Engineer: The target is a bacterial DUF4304 domain-containing protein, possibly just one domain of it, with this sequence: MNSLLEKIHAEYKVLYENGFKDAAFENNGSLFSSVNCINQKTGFIFNFTVEKGMLSISLSTEDILTDKSINKYDKYFDVFYLVKLLNPSINFNEITPSIYSSFIHDNFNKLLLLFDKKNICKTIKEVNEISKKYNKLRWK

The starting design is a 68-residue minibinder: MATIDLTPEDIMKLIEEALSKPENPEVRLRSKKGKYVYTVRLSKSMAFQSAFRMVEFAIDELRRRERQ

Here is the predicted structure of the unmutated complex.
């Protein structure tokens, strides 16, 4: 609990500077923690999940979560793929949790724009294409 | 519990089943020869792609451990 929250507060200050607040804390054993950081005014959600020391960050909005036309598998967007989306020349093996805080800081406004209603269908399509490309490299 | 001879479709089904549980969603994996077990804990608020990559990491780790 405290370790993940302390990390988020120290390294992801841009969220709190932009009206996000911690919510929905989950803890399941000593090696699993999950926290949502939510901007209640805009409905934006950043989920931080650590499992056995591996950090994953997932983005969504209340509008996406409640939109029944959006497939349940497309409701959250992995920052791993968002890094690749906004930096197409980066190699997948260079995308590690160590770069997530600077990525989110440097691209905060771009990330929010990806989830506007006019952009969301394109964002879903592009992220799914990146995911398929990654999976082809892993599963041949 | 599933042995790690899994297709991507198998992994998707395992994640779906885990996330359908009311609490403590997890995917339990066993190495090919059965010596090692890895439990991947999930959050209902994480991207499906993240859960998939965590399962992929677990598979790689189980393979690595069995090679030793």
């Amino acid at each position: 609990m405290n370790s993940l929250l302390e990390k988020i507060h120290a390294e992801y200050k841009v969220l709190y500077e932009n009206g996000f607040k911690d919510a929905a804390f989950e803890n399941n054993g000593s090696l699993f923690s999950s926290v949502n950081c939510i901007n209640q005014k805009t409905g934006f959600i950043f989920n931080f999940t650590v499992e056995k020391g591996m950090l994953s960050i997932s983005l969504s909005t209340e509008d996406i979560l409640t939109d029944k036309s959006i497939n349940k598998y497309d409701k959250y967007f992995d920052v791993f793929y968002l890094v690749k989306l906004l930096n197409p020349s980066i190699n997948f093996n260079e995308i590690t949790p160590s770069i997530y805080s600077s990525f989110i800081h440097d691209n905060f406004n771009k990330l929010l724009l990806l989830f506007d209603k006019k952009n969301i269908c394109k964002t879903i399509k592009e992220v799914n294409e990146i995911s398929k490309k990654y999976n082809k490299l892993r599963w041949k | 519990m599933a042995t790690i001879d899994l297709t991507p479709e198998d992994i998707m089904k395992l994640i779906e089943e885990a996330l359908s549980k009311p609490e403590n969603p997890e995917v339990r994996l066993r190495s090919k020869k059965g010596k090692y077990v890895y439990t991947v804990r999930l959050s209902k608020s994480m991207a499906f792609q993240s859960a998939f990559r965590m399962v992929e990491f677990a598979i790689d780790e189980l393979r690595r451990r069995e090679r030793q």

How does it sit?

Analyst: All the structures and effects here come from computation, with no experiment behind them. The binder's second strand lies against the target's Lys52, and the following loop crosses the target's sheet, where binder Ala47 makes a backbone hydrogen bond to Ser58. The binder's second helix runs past the target's Tyr73, Asp78 and Tyr81 toward Arg138 and Trp139. Its first helix also reaches Tyr73 and Trp139.

Engineer: Take E16M+D60Y. Glu16, in the first helix, forms a salt bridge with the target's Lys72 and both hydrogen-bonds to and rests on Tyr73. Asp60, in the second, pairs with the target's Arg138. Is this mutant predicted to strengthen or weaken binding?

Analyst: To weaken it greatly, with no reliable docking left. Losing the acidic partners of Lys72 and Arg138 may be responsible, but the two swaps can't be judged separately. The starting design remains the incumbent.

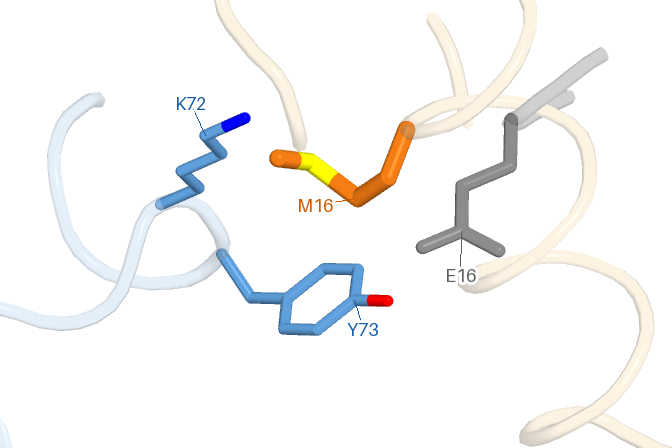
E16M beside the target's Lys72 and Tyr73, with the old side chain gray, the new one orange and target residues blue. Dashes in these pictures mark polar contacts in a single prediction; the text counts only contacts that most of the models share.

Engineer: Leu6, in a loop near the binder's N-terminus, only grazes the target's Trp139. What's the verdict on L6G?

Analyst: Neutral, with predicted binding about unchanged, so the swap isn't kept. Glycine still grazes Trp139, and binder Phe52 now leans on that ring. The leucine side chain apparently contributes little.

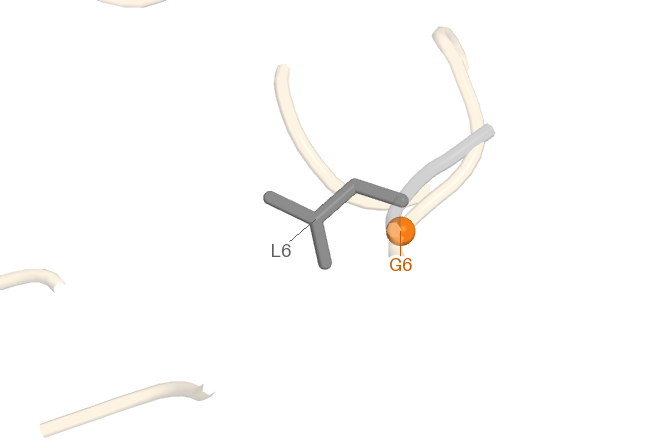
L6G, with no target residue near enough to draw.

Engineer: Arg53, in the second helix, forms a salt bridge with the target's Asp78 and lies against Phe80, Tyr81 and Tyr134. How would binding shift with R53K?

Analyst: It's predicted to hardly shift, and arginine stays. Lysine loses Tyr81 but keeps the other contacts. A long chain with a positive tip seems sufficient to cross the rings and meet the acid.

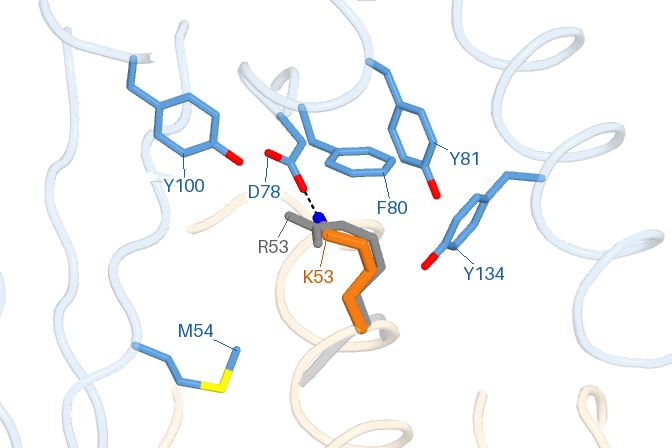
R53K among the target's Asp78, Phe80, Tyr81 and Tyr134.

Engineer: F48R+E56R changes the second helix twice. Phe48 rests on the target's Tyr73, while Glu56 pairs with Arg138 and both hydrogen-bonds to and lies against Trp139. Is this mutant going to bind worse?

Analyst: Yes, far worse in the prediction, so it's dropped. No dependable pose emerges. Arginine at 56 would put like charges together at Arg138, though either swap could be at fault.

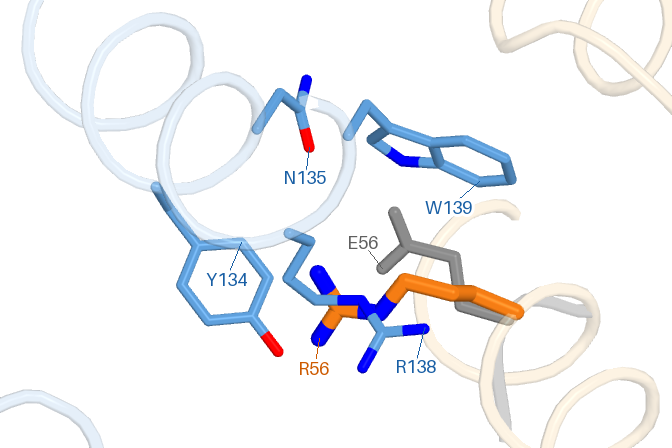
E56R laid onto the incumbent's pose, near the target's Arg138 and Trp139.

Engineer: Back to Arg53, with its bridge to the target's Asp78 and its aromatic neighbours. Can you tell me how binding shifts, if at all, with R53M?

Analyst: Predicted binding falls steeply, the placement becomes uncertain, and the incumbent stands. Methionine is long and flexible like lysine, but uncharged. Since lysine is tolerated, the positive charge facing Asp78 is probably what matters.

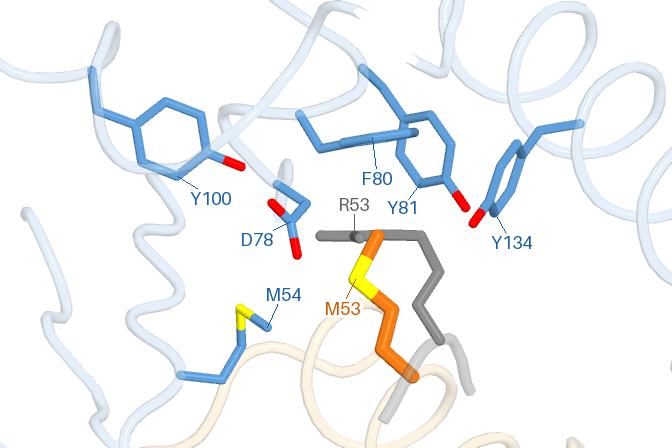
R53M near the target's Asp78, Phe80, Tyr81 and Tyr134.

Engineer: Asp60 has its salt bridge with the target's Arg138. Explain how D60F changes binding.

Analyst: It boosts predicted binding, and this mutant becomes the incumbent. Phenylalanine gives up the bridge and settles against both Arg138 and Trp139. An aromatic ring suits arginine's flat end and tryptophan's face, and that packing plausibly outweighs an exposed charge pair. It also casts suspicion on E16M in the earlier pair, although tyrosine at 60 isn't tested alone.

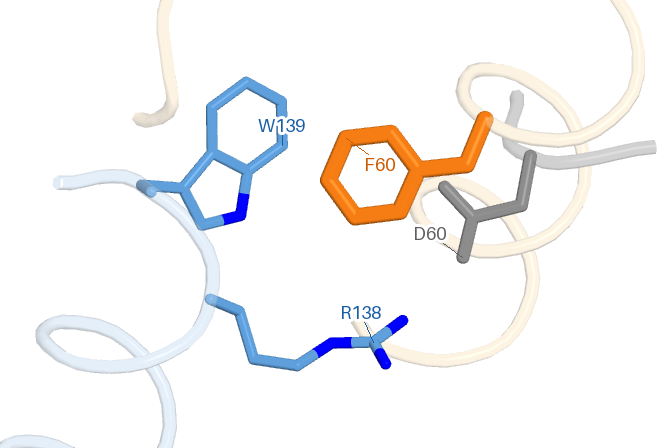
D60F beside the target's Arg138 and Trp139.

Engineer: Now L42E+E56K. Leu42, in the loop after the second strand, just brushes the target's Phe32. Glu56 lies against Arg138 and Trp139, with its salt bridge and hydrogen bond. Is binding predicted to strengthen or weaken?

Analyst: To weaken severely, with no convincing pose, so neither swap is kept. Again a positive residue at 56 would face Arg138, which suggests repulsion. But a charge in place of Leu42 could also disturb the binder's own packing.

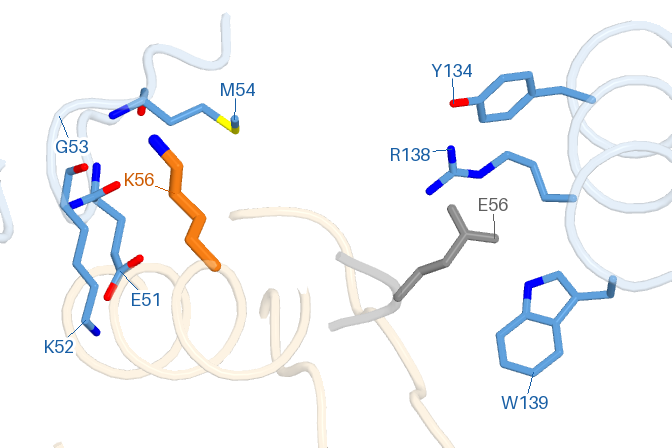
E56K laid onto the incumbent's pose, with the target's Tyr134, Arg138 and Trp139 among the residues shown.

Engineer: What's the verdict on F48R alone, replacing the ring that rests on the target's Tyr73?

Analyst: Unfavourable: predicted binding is much weaker, and the incumbent holds. The binder finds no reliable position. Ring-to-ring packing may be hard to give up in this particular design, but there are no new contacts to confirm that.

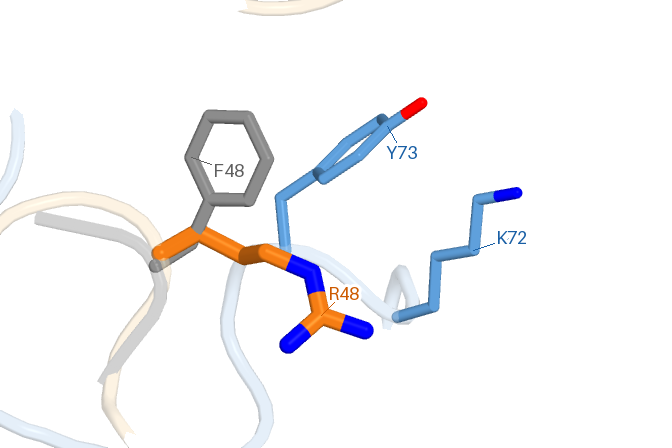
F48R laid onto the incumbent's pose, near the target's Lys72 and Tyr73.

Engineer: In the second helix, Gln49 lies against the target's Tyr81, and Phe52 makes only glancing contact with Asn135 and Trp139. How would binding shift with Q49Y+F52H?

Analyst: It's expected to weaken sharply, so both are discarded. The docking is too uncertain to read. Tyrosine might crowd Tyr81, or the more polar histidine might pack poorly, and this pair can't distinguish the two.

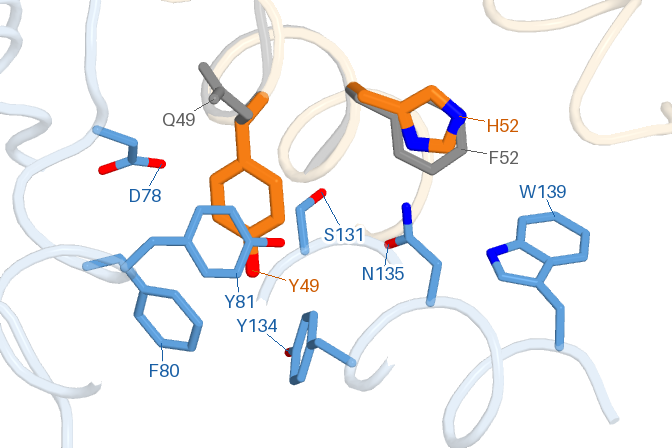
Q49Y+F52H laid onto the incumbent's pose, near the target's Tyr81, Asn135 and Trp139.

Engineer: The binder's Met54, in the same helix, touches the target's Glu51. Is M54L going to bind worse?

Analyst: No, it's predicted to bind better, and it becomes the incumbent, carrying D60F along. Leucine keeps Glu51 and also reaches the target's own Met54, while binder Arg41 gains a hydrogen bond to the backbone of the target's Asn28. The branched, less flexible side chain probably fits this patch more snugly.

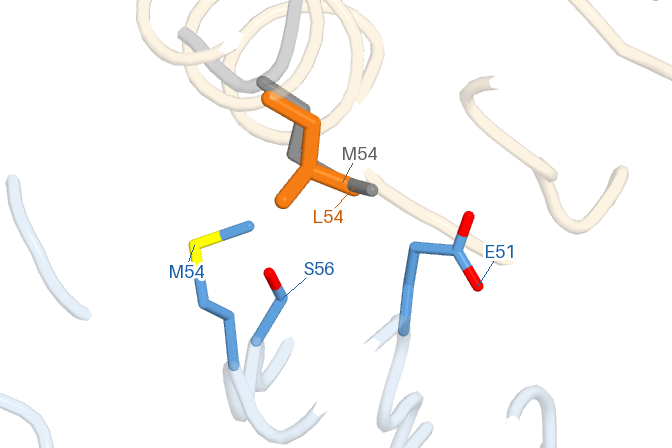
The binder's M54L beside the target's Glu51, Met54 and Ser56.

Engineer: In this incumbent, Glu16 hydrogen-bonds to the target's Tyr73 and lies against it. Can you tell me how binding shifts with E16L?

Analyst: Far downward in the prediction, with no trustworthy pose, so glutamate stays. Leucine could offer the ring a greasy surface, but its side chain can't hydrogen-bond. Glutamate's reach and polar tip may both matter here.

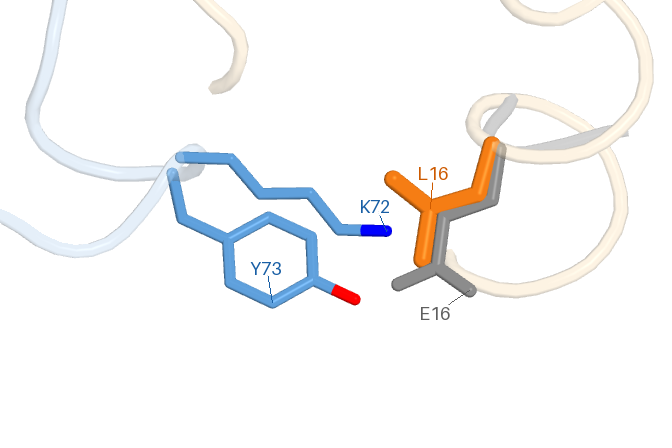
E16L laid onto the incumbent's pose, near the target's Lys72 and Tyr73.

Engineer: Phe57, in the second helix, covers the target's Met54. Briefly, how does F57R change binding?

Analyst: It leaves predicted binding about as is, and isn't adopted. Arginine still lies on that methionine and adds a hydrogen bond to the backbone of the target's Lys52. Binder Ser45 gains one to Asn36, but binder Arg41 loses its Asn28 backbone bond and its packing on Glu51. The gains and losses seem to cancel.

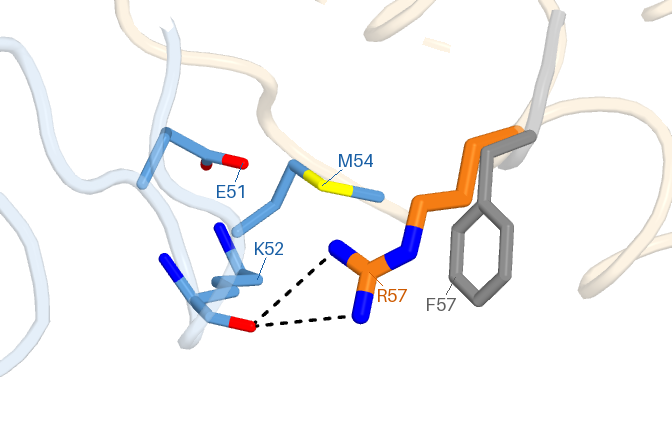
F57R near the target's Glu51, Lys52 and Met54.

Engineer: Consider I15V+F48R. Ile15, in the first helix, has no lasting contact with the target, and Phe48 rests on the target's Tyr73. Is binding predicted to strengthen or weaken?

Analyst: To strengthen, so both swaps join M54L and D60F in a new incumbent. Val15 stays clear of the target. Arg48 lies against Tyr73, hydrogen-bonds to its backbone and forms a salt bridge with Asp74. Binder Glu16, Ser43 and Ser45 gain hydrogen bonds to Tyr73, Asn47 and Asn36 respectively, Glu16 through the backbone, while binder Arg41 loses its Asn28 backbone bond.

F48R alone fares badly on the earlier design, so arginine can't take sole credit. The smaller valine may give it room, or M54L may have changed the fit.

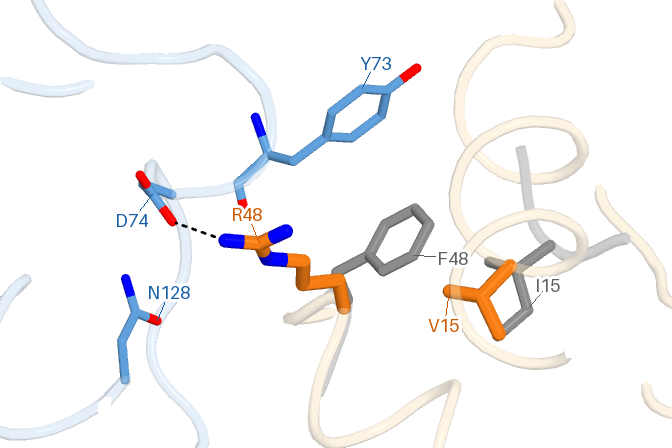
I15V+F48R with the target's Tyr73, Asp74 and Asn128.

Engineer: Next is E16D+F60G. Glu16 lies against the target's Tyr73 with that backbone hydrogen bond, and Phe60 covers Arg138 and Trp139. What's the verdict?

Analyst: Unfavourable, with much weaker predicted binding, so the incumbent stays. Aspartate still touches Tyr73 but lacks the hydrogen bond, and glycine makes no stable contact. Binder Arg48 loses its bonds to Tyr73 and Asp74, and binder Ser43 its bond to Asn47. Both ends of the interface appear to loosen, and the blame can't be divided.

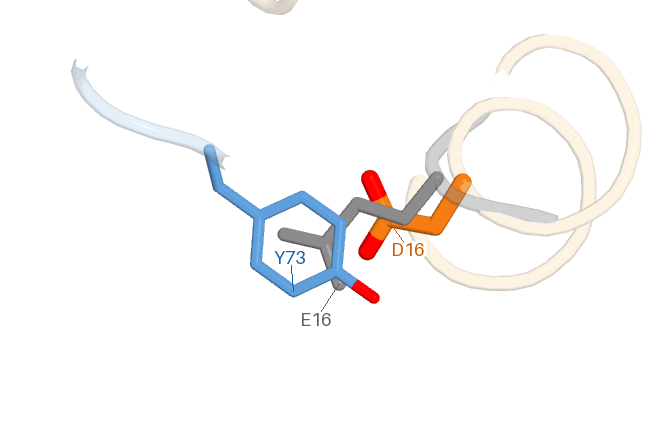
E16D beside the target's Tyr73.

Engineer: With Glu16 still against the target's Tyr73, how would binding shift if the binder took on E16F?

Analyst: It's expected to weaken drastically, and the swap is rejected. No credible pose forms. Phenylalanine might seem a natural partner for tyrosine, but together with the leucine result, this suggests that nonpolar bulk can't replace glutamate here.

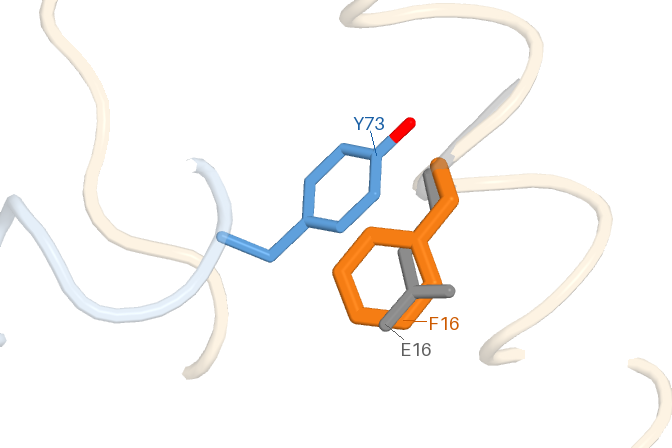
E16F laid onto the incumbent's pose, beside the target's Tyr73.

Engineer: Ala47, just before the second helix, makes a backbone hydrogen bond to the target's Ser58 and nestles against Tyr76, Phe77 and Asp78. Is A47S going to bind worse?

Analyst: Yes, far worse by prediction, with no settled pose, so alanine stays. Serine adds only a hydroxyl, but such an enclosed spot probably offers it neither room nor a good partner.

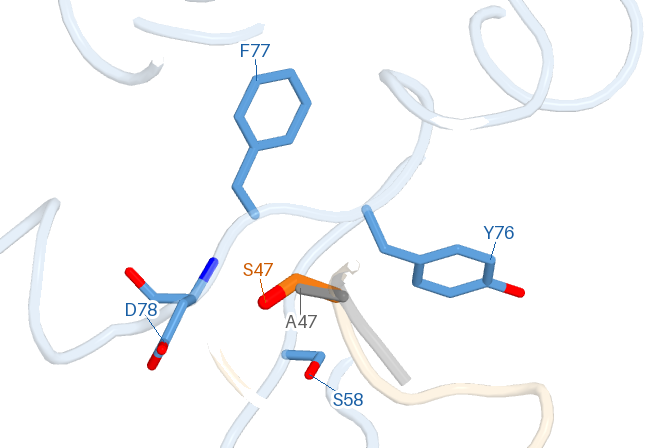
A47S laid onto the incumbent's pose, among the target's Ser58, Tyr76, Phe77 and Asp78.

Engineer: Which design is best overall?

Analyst: The one carrying I15V+F48R+M54L+D60F. It's predicted to bind far better than the start, with a confidently modelled interface: MATIDLTPEDIMKLVEEALSKPENPEVRLRSKKGKYVYTVRLSKSMARQSAFRLVEFAIFELRRRERQ

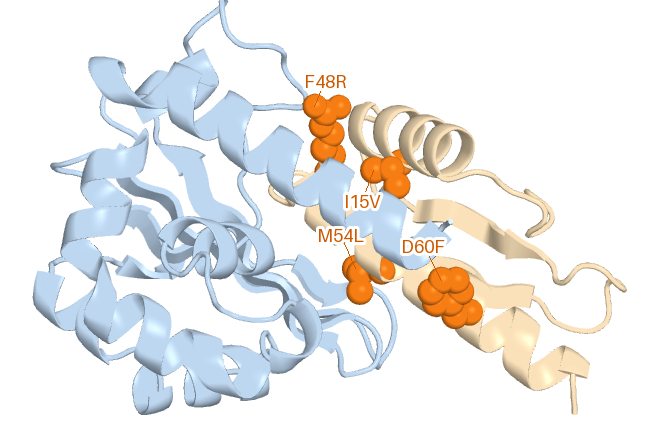
The whole final complex, target pale blue and binder pale orange, with side chains that differ from the start as orange spheres.

Engineer: So what does this target want from a binder?

Analyst: At the centre, the predictions favor a tiny nonpolar alanine at binder position 47 and a long positive side chain at 53, facing the target's Asp78. The binder's Ser43, Ser45 and Ser50 supply surrounding hydrogen bonds, though they're untested.

Around the target's Arg138 and Trp139, the predictions favor phenylalanine at binder position 60 and keeping glutamate at 56. Against the target's Glu51 and Met54, they favor leucine at 54. Beside the target's Tyr73, they favor glutamate at 16, with arginine at 48 reaching Asp74, but that arginine helps only in a design that also has Val15 and Leu54. Binder positions 6 and 57 look more forgiving.

Avoid nonpolar replacements at 16, losing the charge at 53, and even a hydroxyl at 47. A positive charge at 56 and glycine at 60 also look risky, although that evidence comes only from paired swaps.